Student: The target is a YD repeat protein, with this sequence: MTPQTKQDCRYFLSYSGVKLPINLVSPLDPEALANRNTYIRAWFDARERLIRFEKLVYGEIELVHCYDYDDDGVLRRAAITMLDEEPVYVSFDQASSDAPAA

The starting minibinder is: SKMSAEELMELIEEEKEKGNFEKIKELILNYIKNYSKEELKKHAIIYQDHLEKLFEEMVKRGYYTEFVYSLVKLLGIKRLERKFLPR

In silico complex, binder last:
Amino acid sequence: MTPQTKQDCRYFLSYSGVKLPINLVSPLDPEALANRNTYIRAWFDARERLIRFEKLVYGEIELVHCYDYDDDGVLRRAAITMLDEEPVYVSFDQASSDAPAA
Amino acid sequence: SKMSAEELMELIEEEKEKGNFEKIKELILNYIKNYSKEELKKHAIIYQDHLEKLFEEMVKRGYYTEFVYSLVKLLGIKRLERKFLPR
């Protein structure tokens, strides 16, 4: 039984909605990747929360989202990186109605 | 209380599914009045993948091409400029 840290990557065709963390949809088997130019690969923590996804187009990572959650499982920060742009950081207040920082 | 970027994008996705691109144009024009150029660029980067798909659809229809060009010029995002602005 091997510890499995190199894991854990799951694949998806697309996403739905606009809320963060993004809702990934249309799971793909790894075998299906061979005939696709565009797909998403994603990582989840032990609690099944999305912590990172990468959108690939022709083998190049064009979009990255990284998500940080608090101890109660509420999203508190997202880091969004597009190819050729500076990263953007978004903060979410888990206890108040403050406007998100963008 | 001004509309957040998330709220705008929710409305845009709803209207896009209905094909109501005039309403989308109106929503965006009202939104940009409330934010600086720097803020608008940050918002657009968060949702850049959604916006690319929207702009593709709007340009295909023809009637919104100049609106898309103007908005892309305002945002100053290199990927959007390369994709949508003429050379």

Tutor: All the structures and binding changes here are computed predictions, and none is confirmed by measurement.

Student: Would M9L/H50Q make the binder better?

Tutor: Probably not; it looks far worse, so the starting design remains our reference. There, binder Met9 rests against target Val18, while binder His50 touches target Tyr15 and Val18 and hydrogen-bonds to the backbone of Gly17. The variant cannot be placed reliably on the target, so its contacts are unknown and neither edit can be blamed alone.

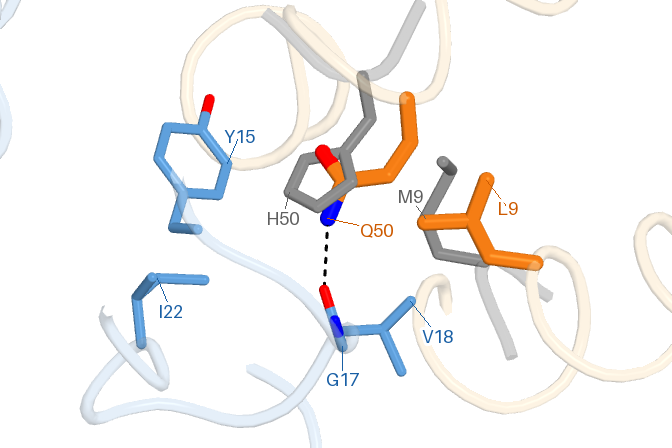
M9L/H50Q near target Tyr15, Gly17 and Val18, with old side chains gray, new ones orange and target residues blue. Each close-up shows one of several predicted models, with close polar atoms joined by dashes; some don't hold up in repeat predictions, and the text doesn't count them.

Student: Does E6L/K53I make this a better or a worse binder?

Tutor: Neither; it is predicted to stay comparable, and the reference stands. Binder Leu6 trades a salt bridge to target Lys19 for close contact with Val18 and Lys19, and binder Glu10 loses its bridge too. Binder Ile53 only grazes target Tyr15, where lysine made a hydrogen bond. These polar links may be dispensable, or offset by gains such as a hydrogen bond from binder Tyr47 to the target's Val18 backbone.

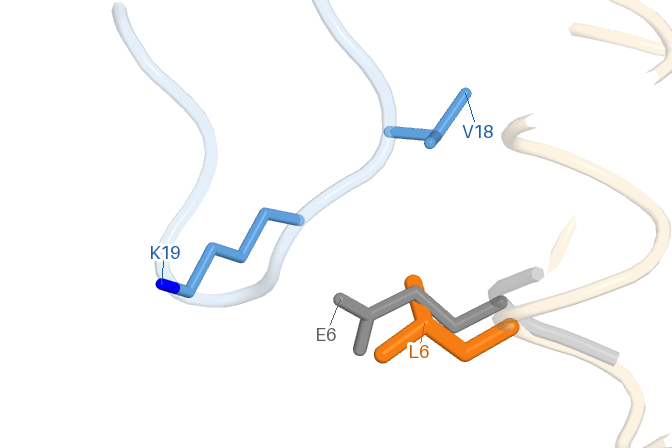
E6L beside target Val18 and Lys19.

Student: Is the Q48R/H50I variant worse at binding than the reference?

Tutor: Yes, it is predicted to be worse, and is dropped. Binder Arg48 keeps glutamine's contact with target Met82 and pairs with Glu62, but brings its positive charge near target Lys55. Binder Ile50 retains only target Val18, losing Tyr15 and the Gly17 hydrogen bond, which a hydrocarbon side chain cannot make. Either the repulsion or those losses could be responsible.

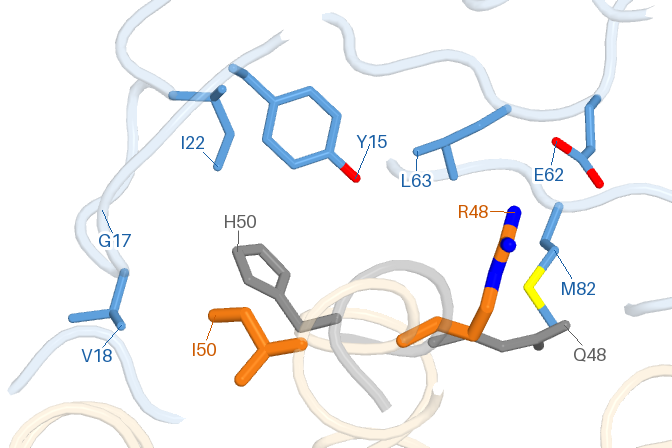
Q48R/H50I with target Tyr15, Gly17, Val18, Glu62 and Met82.

Student: Would Y47L/Q48L improve the binder?

Tutor: Probably not; it looks far worse and is discarded. In the reference, binder Tyr47 lies against target Val18, and binder Gln48 against target Met82. The variant has no trustworthy bound structure to explain the drop, but adding leucines beside nonpolar target residues is apparently no guarantee of a fit.

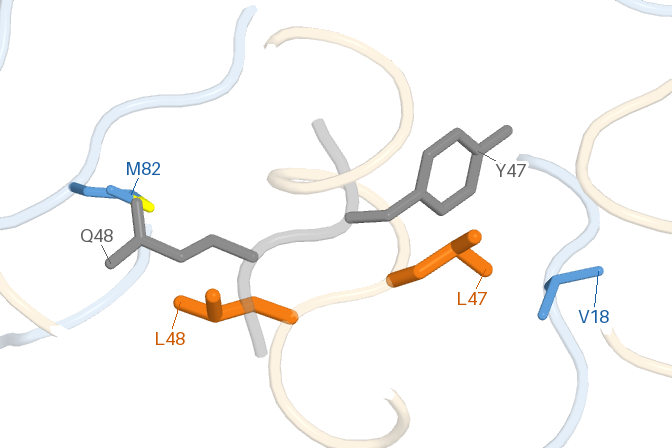
Y47L/Q48L near target Val18 and Met82.

Student: Is the binder better or worse with M9F/K42L?

Tutor: Worse, by prediction, so the reference stays. Binder Phe9 meets target Val18 as methionine did, and binder Leu42 settles against target Val88, which lysine only brushed. However, binder Ile46 loses Val88, so the new contact may come at a neighbor's expense.

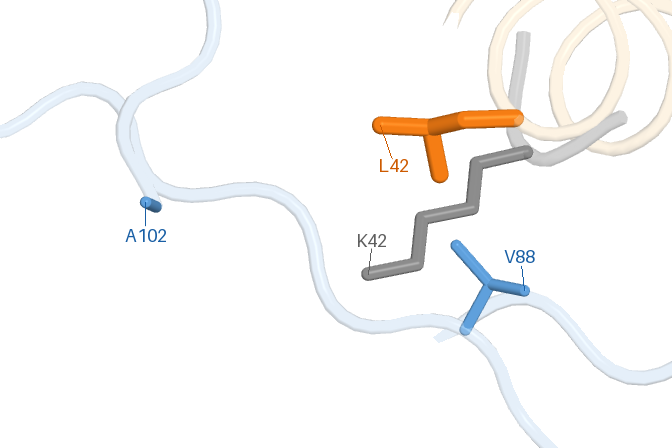
K42L with target Val88 and Ala102.

Student: Does L74K/L80F bind worse than the reference?

Tutor: No, it is predicted to bind better and becomes the new reference. Binder position 74, in helix 4, has no lasting target contact with either side chain. In helix 5, Leu80 had none either, whereas Phe80 just reaches target Met82. An aromatic ring suits methionine's polarizable sulfur, but so light a touch does not fully explain the gain or single out that edit.

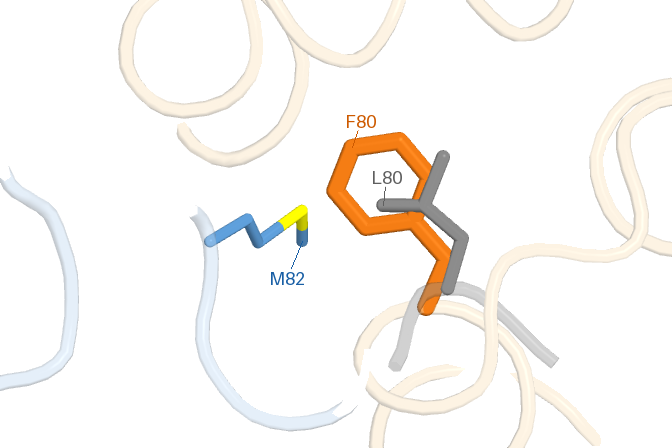
L80F beside target Met82.

Student: Would I46G/R82N make that design better?

Tutor: Probably not; it looks far worse, with no dependable placement, and is dropped. Binder Ile46 nestles against Ile80, Val88 and Val90 on the target's strands, and binder Arg82 forms a salt bridge with target Asp84. Glycine removes the hydrophobic side chain and may loosen helix 3, while asparagine removes the charge. This step cannot separate those costs.

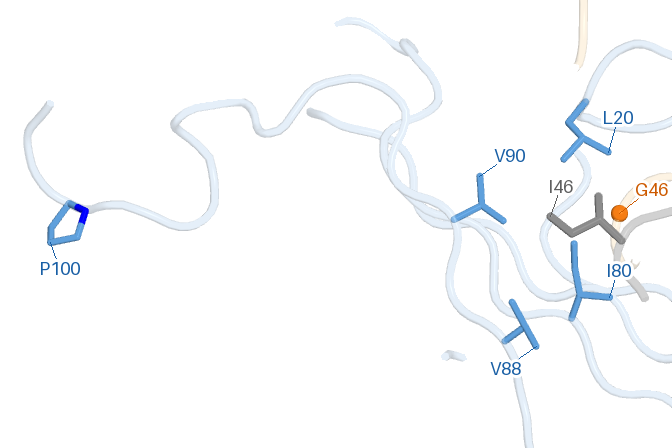
I46G with target Ile80, Val88 and Val90.

Student: Which way does K42F/I45F move the binder?

Tutor: Toward far worse predicted binding, so it is set aside. Binder Phe42 extends beyond lysine's contact with target Val88 to Val90, Ala101 and Ala102. Binder Phe45 keeps target Glu85 and Val88 but loses Met82. Binder Lys41, Ile46 and Ile77 also lose target Glu85, Val88 and Met82, respectively. The rings may be too bulky for helix 3 to seat properly.

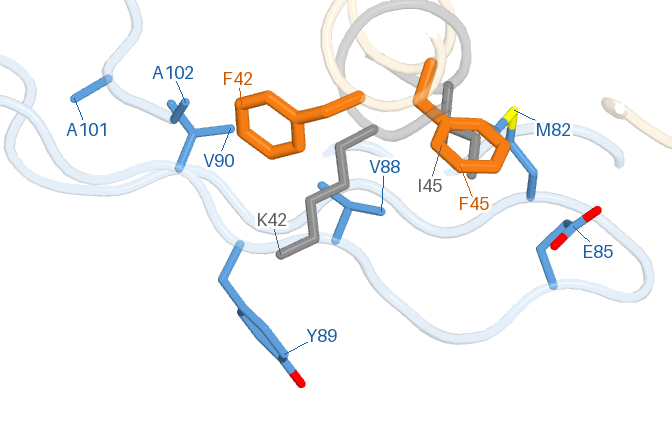
K42F/I45F among target Met82, Glu85, Val88 and Val90.

Student: Is M3I/Q48A worse than the reference?

Tutor: No, it is predicted to be better, and both edits join L74K/L80F in the reference. Binder position 3, in a loop, makes no persistent target contact before or after. Binder Ala48 keeps target Met82 while giving up glutamine's contact with Leu63, and binder Lys78 gains a hydrogen bond to the target's Asp84 backbone. Small, helix-favoring alanine may allow a closer fit, though M3I could contribute.

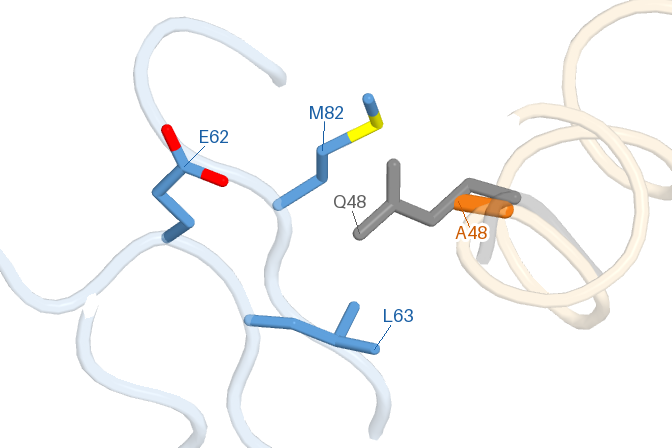
Q48A with target Glu62, Leu63 and Met82.

Student: Would G19K/S70E help?

Tutor: Probably not; it looks unchanged and is not kept. Binder positions 19, in a loop, and 70, in helix 4, engage the target steadily in neither version, so the new charges presumably find no partner there.

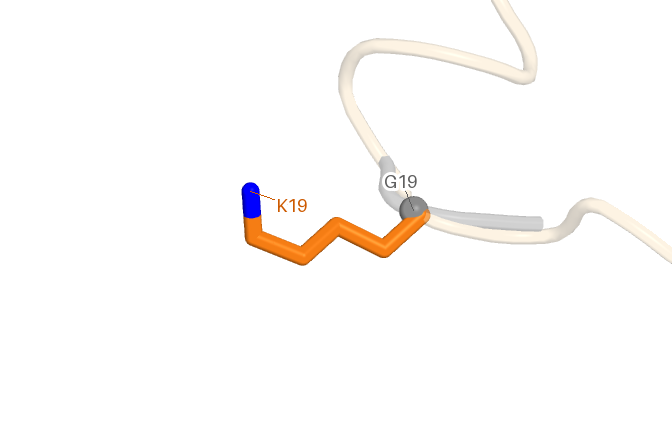
G19K on the binder, with no target residue close enough to draw.

Student: Does I77N/R82K give a better or a worse binder?

Tutor: A worse one, by prediction, so it is dropped. Binder Asn77 still touches target Met82 and Glu85, and binder Lys82 still pairs with target Asp84. However, binder Tyr47 loses target Val18, and binder Lys78 loses its bond to the Asp84 backbone. Polar asparagine may suit methionine less well, or lysine may imperfectly replace arginine's broader charged group.

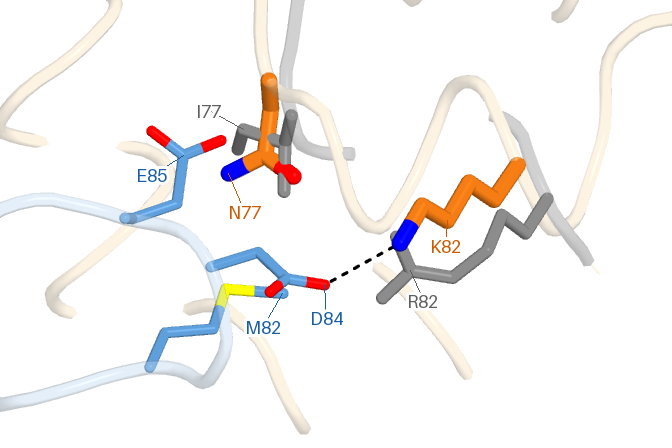
I77N/R82K with target Met82, Asp84 and Glu85.

Student: Is M9I/V59K worse at binding the target?

Tutor: No, it is computed to be equivalent, and the reference holds. Binder Ile9 preserves methionine's hydrophobic contact with target Val18, and binder position 59 has no stable contact either way. Binder Glu6 picks up target Pro100 while binder Tyr47 leaves Val18, with no apparent net effect.

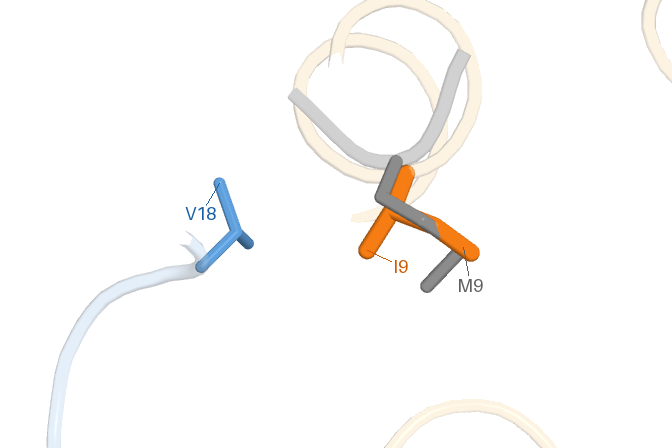
M9I beside target Val18.

Student: Would I45Y/A48I make the binder better?

Tutor: Probably not; it looks far worse and is discarded. Binder Tyr45 keeps target Met82 and Val88 and hydrogen-bonds to Glu85, while binder Ile48 touches Met82 as alanine did. Yet binder Lys41, Ile46 and Ile77 suffer the same losses as with K42F/I45F. Both variants put a ring at position 45, which suggests crowding, although neither isolates it.

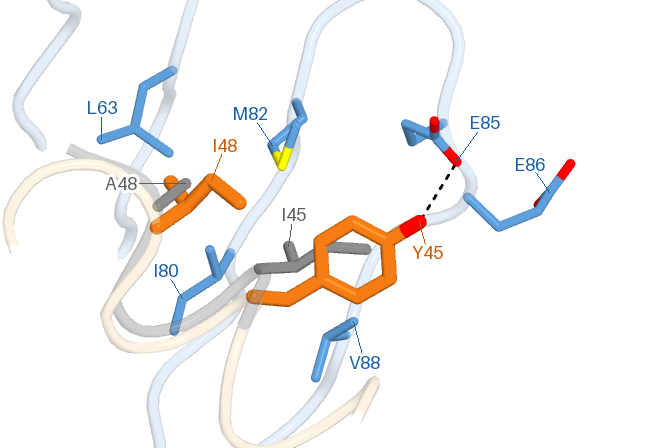
I45Y/A48I among target Leu63, Met82, Glu85 and Val88.

Student: Does E10K/H50Q leave the binder better or worse?

Tutor: Worse, in the predictions, so it is not kept. Binder Lys10 loses glutamate's salt bridge to target Lys19 and leans on Val18. Binder Gln50 keeps hydrogen bonds to target Tyr15 and Gly17 but lacks histidine's contact with Val18. Binder Ala48 also loses target Met82, and binder Arg79 nears the like-charged target Lys55. Glutamine may mimic histidine's polarity without supplying the fit of its ring.

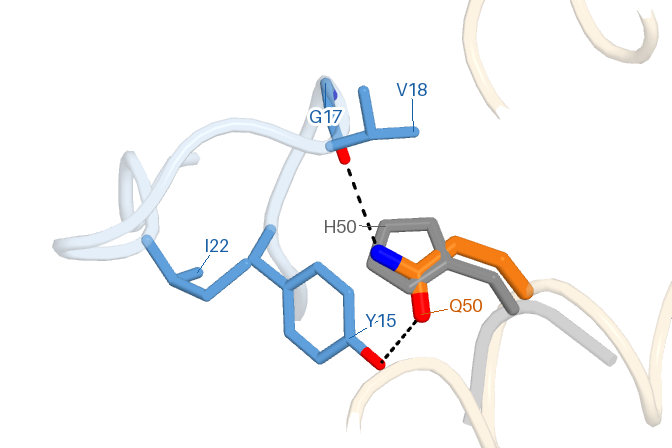
H50Q with target Tyr15, Gly17 and Val18.

Student: Is I45N/R79I worse than the reference?

Tutor: No, it is modelled as equivalent, and the reference stays. Binder Asn45 keeps target Glu85 and Val88 but loses Met82. Binder Ile79 keeps target Met82 but gives up arginine's salt bridge to Glu62. That bridge seems expendable, and position 45 may tolerate polarity more readily than bulk.

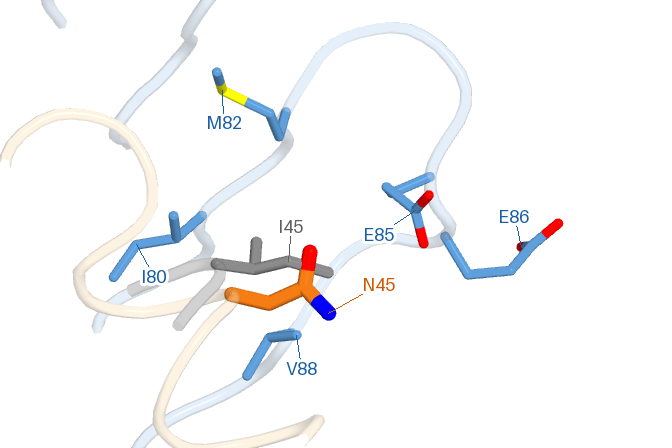
I45N with target Met82, Glu85 and Val88.

Student: Would E10R/K78E improve it?

Tutor: Probably not; it looks unchanged and is not carried forward. Binder Arg10 merely brushes target Val18, and both salt bridges to target Lys19 vanish. Binder Glu78 exchanges a hydrogen bond to the target's Asp84 backbone for a like-charge encounter with that residue, yet its own backbone still bonds to target Glu85. That link needs no particular side chain, which may explain some of the tolerance.

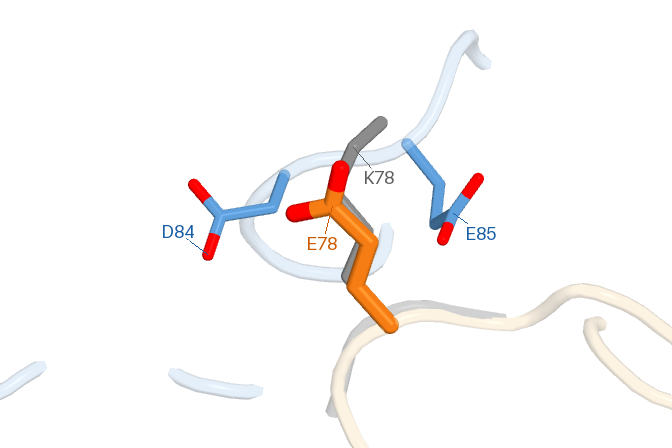
K78E beside target Asp84 and Glu85.

Student: Which design is best overall?

Tutor: The one carrying M3I/Q48A/L74K/L80F, predicted to bind far better than the start: SKISAEELMELIEEEKEKGNFEKIKELILNYIKNYSKEELKKHAIIYADHLEKLFEEMVKRGYYTEFVYSLVKKLGIKRFERKFLPR

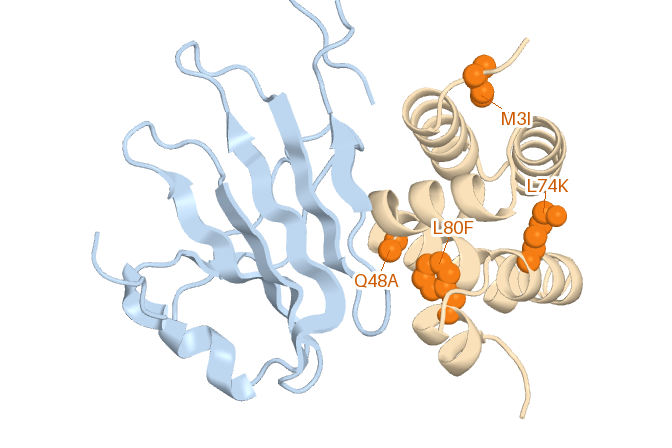
The final complex, with the target pale blue, the binder pale orange and the side chains changed by M3I/Q48A/L74K/L80F as orange spheres.

Student: What does this target want from a binder?

Tutor: The predictions favor a closely seated helix 3 spanning two target patches, though paired edits make each assignment an inference. At the target's Tyr15 to Val18 loop, they favor binder His50, offering a ring and hydrogen bonds, alongside Tyr47 and methionine or isoleucine at position 9. Every variant replacing His50 fares worse. At the target's Ile80, Met82, Val88 and Val90, they favor hydrophobic binder Ile46, a modestly sized residue at 45 and small Ala48, with Ile77 and Phe80 around target Met82. Binder Asp49 pairs with target Lys55 but is untested, and binder Arg82, paired with target Asp84, looks worth keeping.

The salt bridges to target Lys19 and Glu62 appear more negotiable. The predictions discourage aromatics at binder position 45, large side chains at 48, glycine at 46 and hydrophobic replacements for Lys42, since a new contact seems of little use when it unseats its neighbors.